# Mutating a minibinder against archaeal ribonuclease P protein component 1

Target sequence: MKMSASNILFHELIGLNITIVESSDKSLNGLTGEIIDETKQTIRVKFEQGVKVVPKANVTLKVDLPDGQSVNIYGKKIMYRPEDRIRRMNYRR

Starting minibinder: NSKLSEEDKKVVEEVKEKFRRLLEEVKKETEGESDDVLIKEALKVFREQYRERKEEYPNNPLLSKRANAVLHEELHEFFSENLQ

Predicted starting complex, target first:
């Protein structure tokens, strides 16, 4: 199964570029950066101006896929540790 | 899309091959363990390779981007083949 909009919620996010499309912290809106670490409730993102810890609960992310597509993700949908999120994917094919 | 040089294409293939071998070692080392253990060990290897690659190509962003893409694609395929 190839990485796609339908399964990105269940994939490793470290190394992907993202844009903050909406956040309760408006200073984050529009910033683009690379995810360099992840916990259950947060992502650590390297933006041009520096590294910030971004709470997942309060953001909508545009995630750039390796194939050049982008997907919008509500951060509330990924409030899992990475290993727990990946295990939740149904890989039956 | 920008083209990689033939030399850089070889580097990307080497990155892919090395990561595949490391993931096969993870599979062997975690035989009989839960999916949680397999996932944790595979992610550890992925993150080590990702960080190593980030520092290796500071002046070649196209190569760095392509190498990172290959790591993500191989990891996804590995999970597709080995998780329930």
């Amino acid at each position: 199964m190839k990485m796609s909009a339908s399964n990105i919620l269940f994939h490793e996010l470290i190394g992907l570029n993202i844009t903050i499309v909406e956040s309760s912290d408006k200073s984050l809106n529009g910033l683009t950066g690379e995810i360099i670490d992840e916990t259950k409730q947060t992502i650590r993102v390297k933006f041009e101006q520096g590294v910030k810890v971004v709470p997942k609960a309060n953001v909508t992310l545009k995630v750039d896929l390796p194939d050049g597509q982008s997907v919008n993700i509500y951060g509330k949908k990924i409030m899992y540790r990475p290993e727990d999120r990946i295990r939740r994917m149904n890989y039956r094919r | 899309n920008s083209k990689l040089s033939e030399e850089d294409k070889k580097v990307v293939e080497e990155v892919k091959e090395k990561f595949r071998r490391l993931l096969e070692e993870v599979k062997k080392e975690t035989e009989g363990e839960s999916d949680d253990v397999l996932i944790k060990e595979a992610l550890k290897v992925f993150r080590e390779q990702y960080r190593e690659r980030k520092e290796e190509y500071p002046n070649n962003p196209l190569l760095s981007k392509r190498a990172n893409a290959v790591l993500h694609e191989e990891l996804h395929e590995f999970f597709s083949e080995n998780l329930q």

All structures and binding outcomes here come from computational prediction, not from measurement.

## Glycine in place of Ala69, aspartate in place of Glu73, valine in place of Leu83

In the binder's third helix, Ala69 rests against target Pro66, which Glu73 just grazes. The binder's Leu83, in the tail, lies against target Tyr91.

The mutant ranks far lower than the starting design, which remains the running best. It has no reliable predicted binding position, so its contacts cannot be read. Shorter side chains may lose packing, and glycine may loosen the helix.

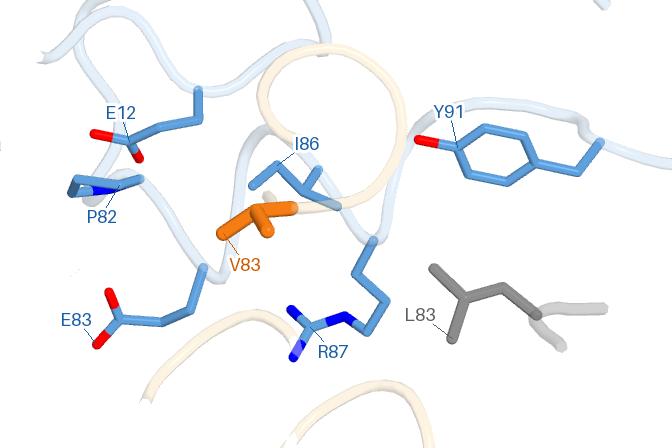
Valine in place of Leu83, overlaid on the earlier pose near target Ile86 and Tyr91, with the old side chain gray, the new one orange and target residues blue. Dashes in these pictures mark polar contacts in a single prediction; the description keeps to bonds found in a majority of the models.

## Arginine in place of Lys40, phenylalanine in place of His76

Lys40, in the binder's second helix, touches target Glu83 and sits near the like-charged Arg81. His76, in the third, meets target Met3 and His11.

The pair is predicted to be beneficial and becomes the running best. Arg40 still touches Glu83, without the close approach to Arg81. Phe76 keeps the histidine's partners and adds target Met1, Lys2 and Asn7, although binder Asn68 loses a hydrogen bond to target Gly15. A nonpolar ring covering the target's N-terminus is a plausible source of the gain, but neither mutation is tested alone.

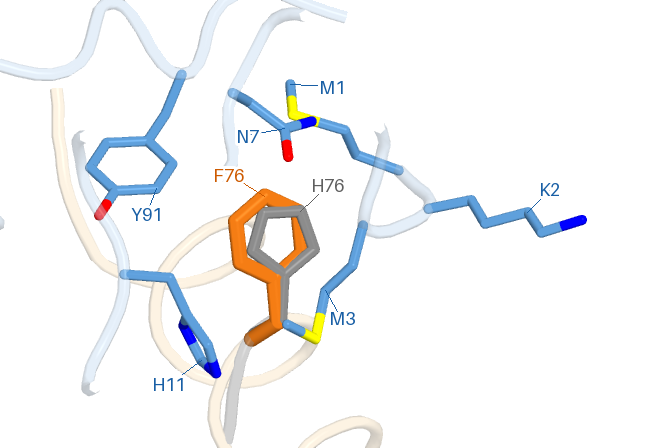
Phenylalanine in place of His76, with target Met1, Lys2, Met3, Asn7 and His11.

## Methionine in place of Tyr50, tyrosine in place of Glu81

Tyr50, in the binder's second helix, lies across target Ile14, Gly15 and Glu34 and hydrogen-bonds to that glutamate. Binder Glu81 only brushes target Arg93.

This mutant ranks lower than the running best. Met50 reaches only Gly15, and Tyr81 finds no lasting partner. Losing the ring and its hydroxyl probably accounts for the drop.

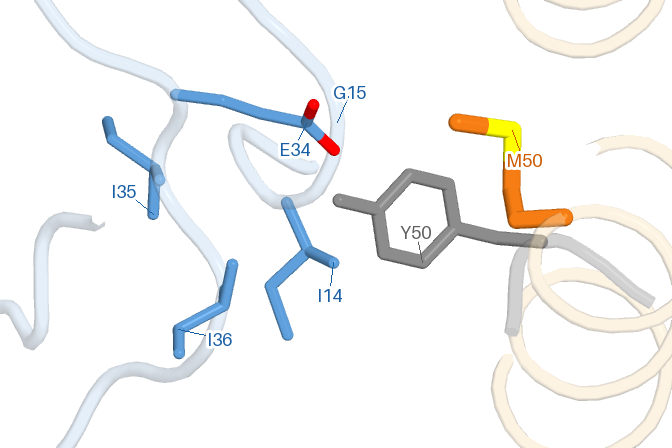
Methionine in place of Tyr50, with target Ile14, Gly15 and Glu34.

## Alanine in place of both Glu41 and Ser80

The binder's Glu41 does not engage the target. Ser80, late in the third helix, grazes target Met1, Tyr91 and Arg93.

The predicted effect is neutral, and neither mutation is kept. Ala80 settles against Tyr91 and binder Arg40 forms a salt bridge with target Glu83, but these additions bring no net gain.

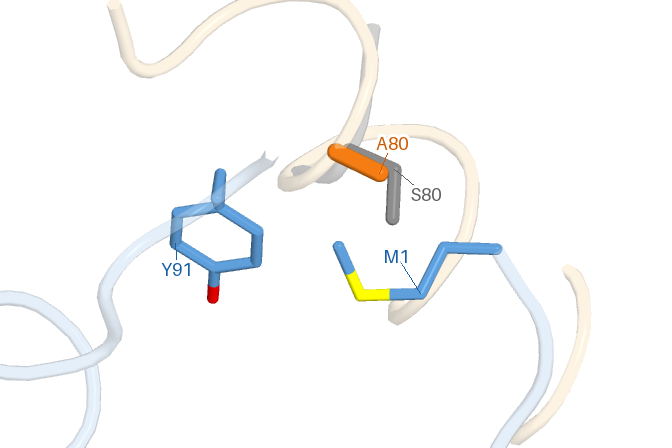
Alanine in place of Ser80, with target Met1 and Tyr91.

## Glutamine in place of Ser64, serine in place of Glu77, alanine in place of Ser80

All three lie in the binder's third helix, and only Ser80 reaches the target, lightly.

The mutant ranks higher, and all three mutations join the running best. Gln64 and Ser77 stay clear of the target, Ala80 skims target Tyr91, and binder Asn68 regains its hydrogen bond to the backbone of target Gly15. The helix may be better seated, but direct contacts do not identify the mutation responsible.

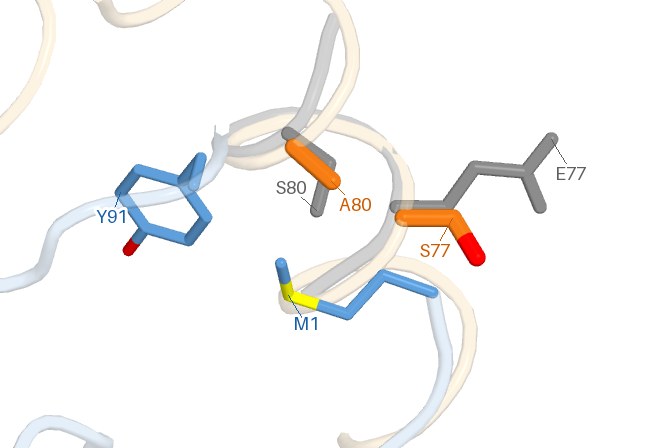
Alanine in place of Ser80 and serine in place of Glu77, with target Met1 and Tyr91.

## Proline in place of Lys3, arginine in place of Lys16, serine in place of Lys54

Of these binder lysines, only Lys54 in the second helix engages the target, through a salt bridge to Glu34.

The combination is predicted to be deleterious. None of the new residues holds a contact, and the bond from binder Asn68 to target Gly15 disappears. The missing salt bridge is a likely cost, though the other mutations may contribute.

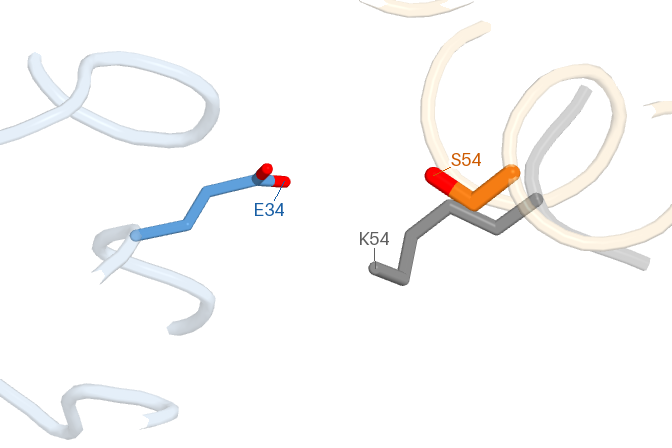
Serine in place of Lys54, with target Glu34.

## Proline in place of Glu6, asparagine in place of Lys65, isoleucine in place of Glu73

The binder's Glu6 and Lys65 have no target partner, while Glu73 now leans on target Pro66.

The ranking is essentially unchanged, so the running best stands. Ile73 also leans on Pro66, and Asn65 brushes target Asn17. The proline contact seems not to need a charge.

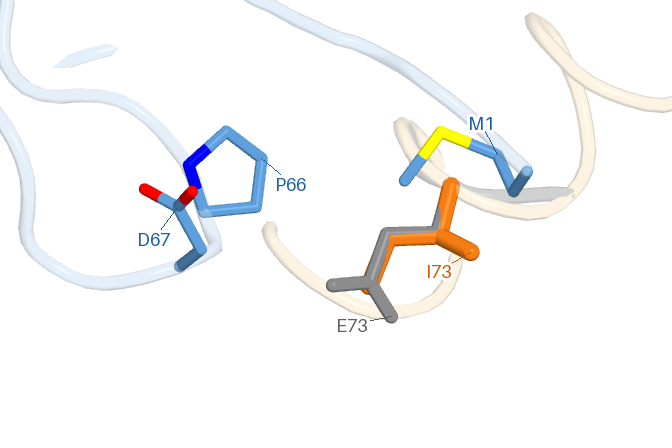
Isoleucine in place of Glu73, with target Met1, Pro66 and Asp67.

## Phenylalanine in place of both Arg47 and Tyr50, leucine in place of Phe76

The binder's Arg47 forms a salt bridge with target Glu12 and touches Ile14. Tyr50 hydrogen-bonds to target Glu34, and Phe76 covers the target's N-terminus and Tyr91.

The prediction is strongly deleterious, with no dependable placement on the target. Phenylalanine cannot supply either polar bond, and leucine offers less surface than a ring. Any of these losses could matter.

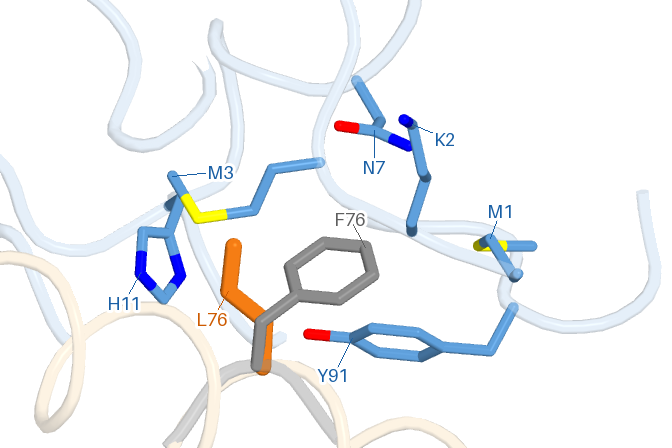
Leucine in place of Phe76, overlaid on the earlier pose beside target Met3, His11 and Tyr91.

## Glutamine in place of Arg40, aspartate in place of Tyr50, valine in place of Phe79

In the running best, Arg40 only grazes target Glu83, Tyr50 spans target Ile14 to Glu34, and Phe79 lies against target Ile86 and Tyr91.

This mutant ranks much lower, and the binder shifts position. Gln40 hydrogen-bonds to Glu83, Val79 trades Tyr91 for target Met89, and Asp50 puts a negative charge beside Glu34. Repulsion together with the loss of two rings probably outweighs the new bond.

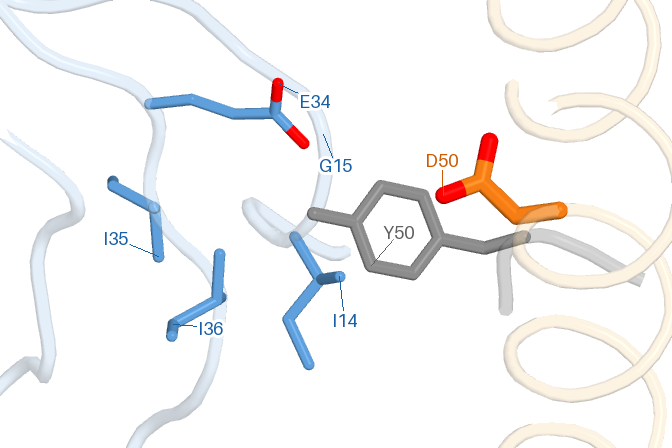
Aspartate in place of Tyr50, with target Ile14, Gly15 and Glu34.

## Proline in place of Lys3, glutamate in place of Lys18

Neither binder lysine, in the opening loop or the first helix, touches the target.

The pair is predicted to be deleterious. The replacements make no contact either, so the interface offers no explanation. Both mutants carrying Pro3 rank lower, which leaves the lost Lys54 salt bridge a less certain cause in the earlier one.

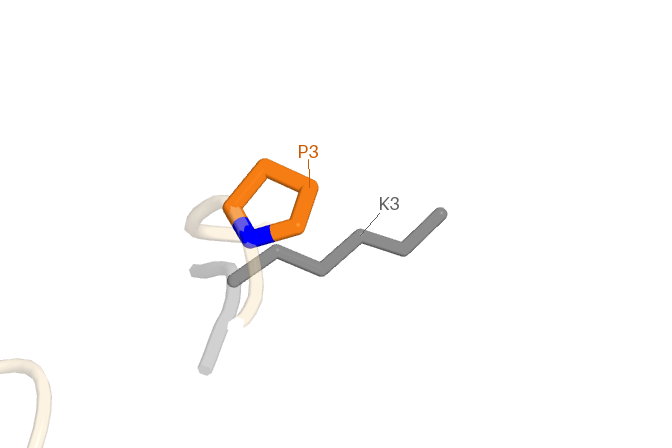
Proline in place of Lys3, with no target residue near enough to draw.

## Lysine in place of Glu56, isoleucine in place of Ala67

These residues, in the binder's second and third helices, have no target partners.

The result is predicted to be neutral, and the mutations are set aside. Both positions stay out of contact, which may be why a charge reversal and extra bulk are tolerated.

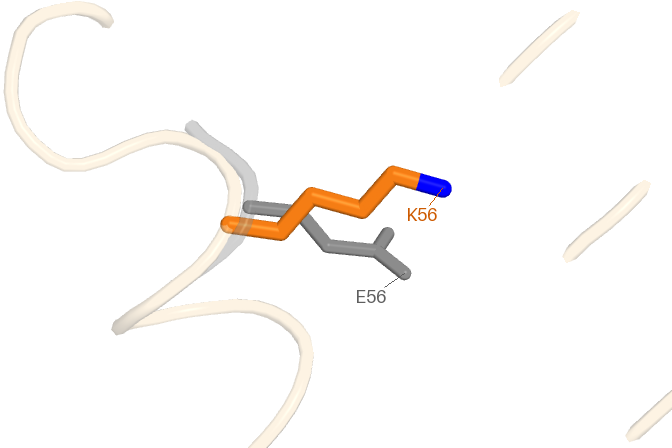
Lysine in place of Glu56, with no target residue within drawing range.

## Glycine in place of Arg40, alanine in place of Tyr50

The binder's Arg40 has only a glancing contact with target Glu83, whereas Tyr50 covers target Ile14, Gly15 and Glu34.

The mutant falls far below the running best. Neither small residue reaches the target. Tyr50 is probably the greater loss, since every mutant lacking it ranks lower, though glycine may also weaken the helix.

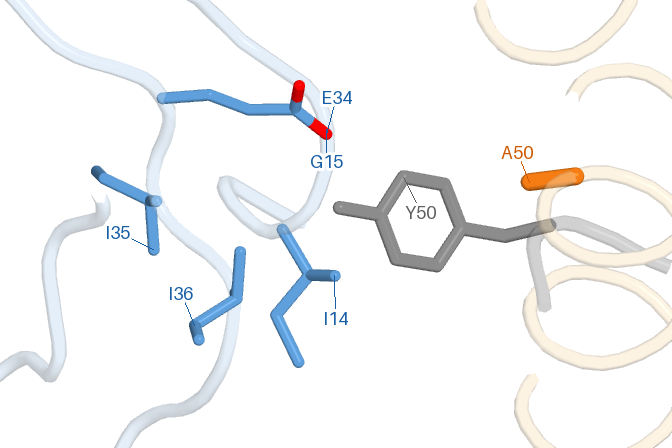
Alanine in place of Tyr50, with target Ile14, Gly15 and Glu34.

## Phenylalanine in place of Leu43, tyrosine in place of Leu75

Leu43, in the binder's second helix, nestles among target Glu12, Pro82, Glu83 and Ile86. Leu75, in the third, touches target His11 and Glu12.

Together the mutations are predicted to be strongly deleterious. Phe43 retains only Pro82 and Glu83, and Tyr75 only Glu12. Binder Arg47 swaps its salt bridge from Glu12 to target Asp37. The rings may be too bulky for the space around Glu12.

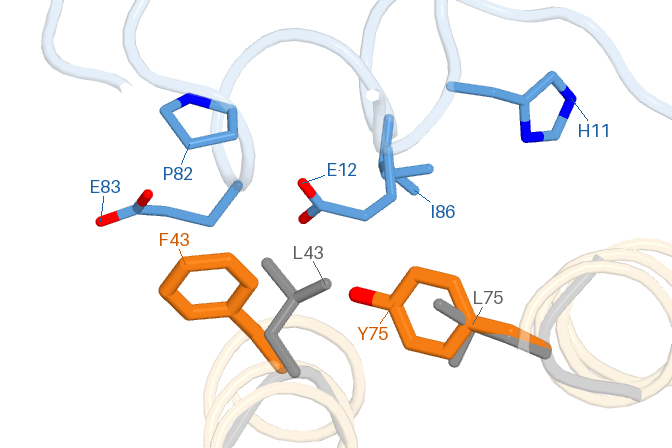
Phenylalanine in place of Leu43 and tyrosine in place of Leu75, with target His11, Glu12, Pro82, Glu83 and Ile86.

## Histidine in place of Arg40, arginine in place of both Lys54 and Phe76

The binder's Arg40 brushes target Glu83, Lys54 pairs with target Glu34, and Phe76 spreads over the target's N-terminus, His11 and Tyr91.

The ranking drops sharply. His40 hydrogen-bonds to Glu83, and Arg54 keeps the salt bridge but approaches the like-charged target Lys46. Arg76 touches only His11, while binder Asn68 and His72 each lose a hydrogen bond. A charged side chain probably suits the methionine-rich patch poorly.

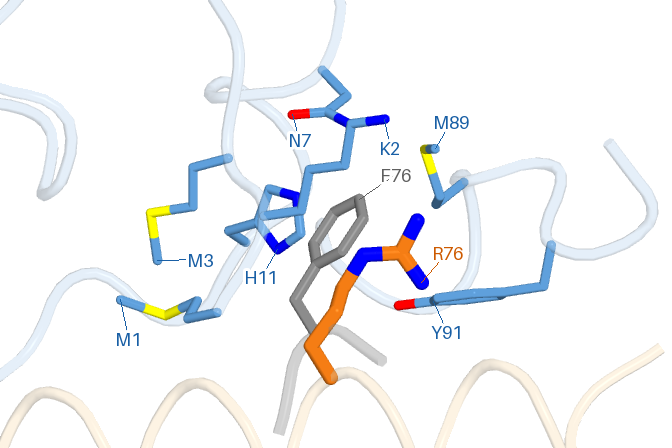
Arginine in place of Phe76, with target Met1, Met3, His11 and Tyr91.

## Asparagine in place of Phe46, serine in place of Asn68

The binder's Phe46 rests on target Glu12, and Asn68 hydrogen-bonds to the backbone of target Gly15.

A deleterious effect is predicted. Asn46 gains a hydrogen bond to Glu12, but Ser68 hardly reaches Gly15, and binder His72 loses its bond to target His11. The new bond apparently cannot repay the lost packing and bonds.

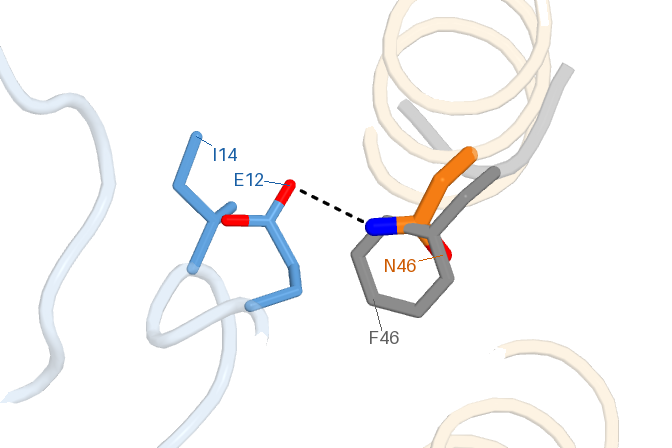
Asparagine in place of Phe46, with target Glu12 and Ile14.

## Leucine in place of Asp36, arginine in place of Glu73

Asp36, early in the binder's second helix, forms a salt bridge with target Arg87. Glu73 lies against target Pro66.

This mutant ranks about level with the running best and is not kept. Leu36 contacts Arg87 and target Glu83, while Arg73 stays on Pro66 and hydrogen-bonds to its backbone. These gains may offset the lost salt bridge.

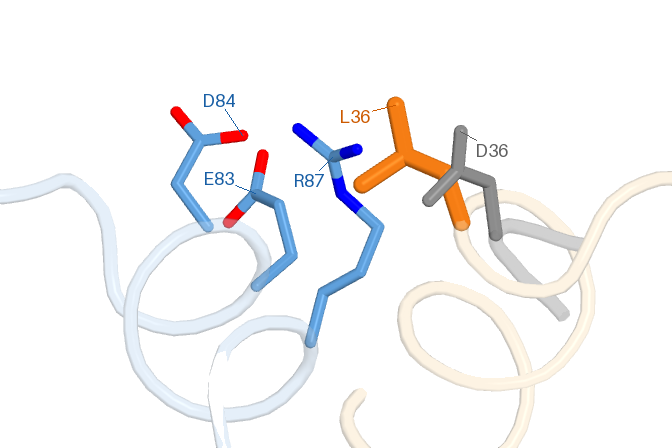
Leucine in place of Asp36, with target Glu83, Asp84 and Arg87.

## The best design and what the target favors

The best design carries Arg40, Gln64, Phe76, Ser77 and Ala80. It ranks far higher than the start, and its interface is predicted with confidence.

Final sequence: NSKLSEEDKKVVEEVKEKFRRLLEEVKKETEGESDDVLIREALKVFREQYRERKEEYPNNPLLQKRANAVLHEELFSFFAENLQ

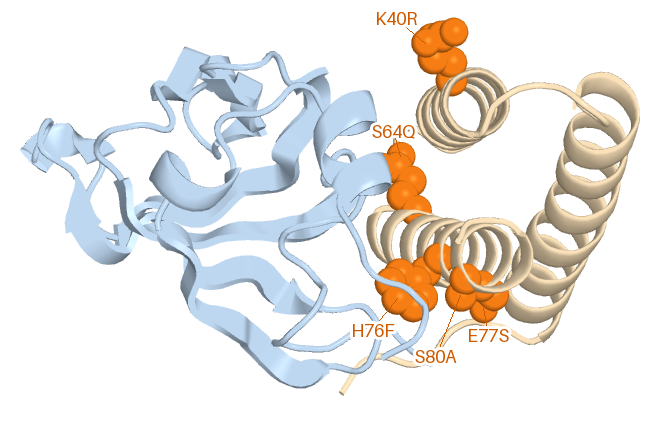
The final complex, with the target pale blue, the binder pale orange and the mutated side chains as orange spheres.

The predictions favor an interface carried by the binder's second and third helices, though the role of each position is inferred from combined mutations. In the second helix, they favor aliphatic Ile39 and Leu43 against target Glu83 and Ile86, and aromatic Phe46 with positive Arg47 at target Glu12. Tyr50 supplies both a ring for target Ile14 and Gly15 and a hydroxyl for Glu34, which Lys54 also pairs with.

In the third helix, the predictions favor hydrogen bonding from Asn68 and His72 to target His11 and the backbone of Ile14 and Gly15. They also favor leucine at 75 and phenylalanine at 76 and 79, the rings covering the target's N-terminus, Ile86 and Tyr91. Binder positions 36 and 73 appear more tolerant.

The changes to avoid are those found in lower-ranking mutants: replacing Tyr50, especially with an acid, crowding positions 43 and 75 with rings, putting leucine or arginine at 76, and introducing glycine into the contacting helices.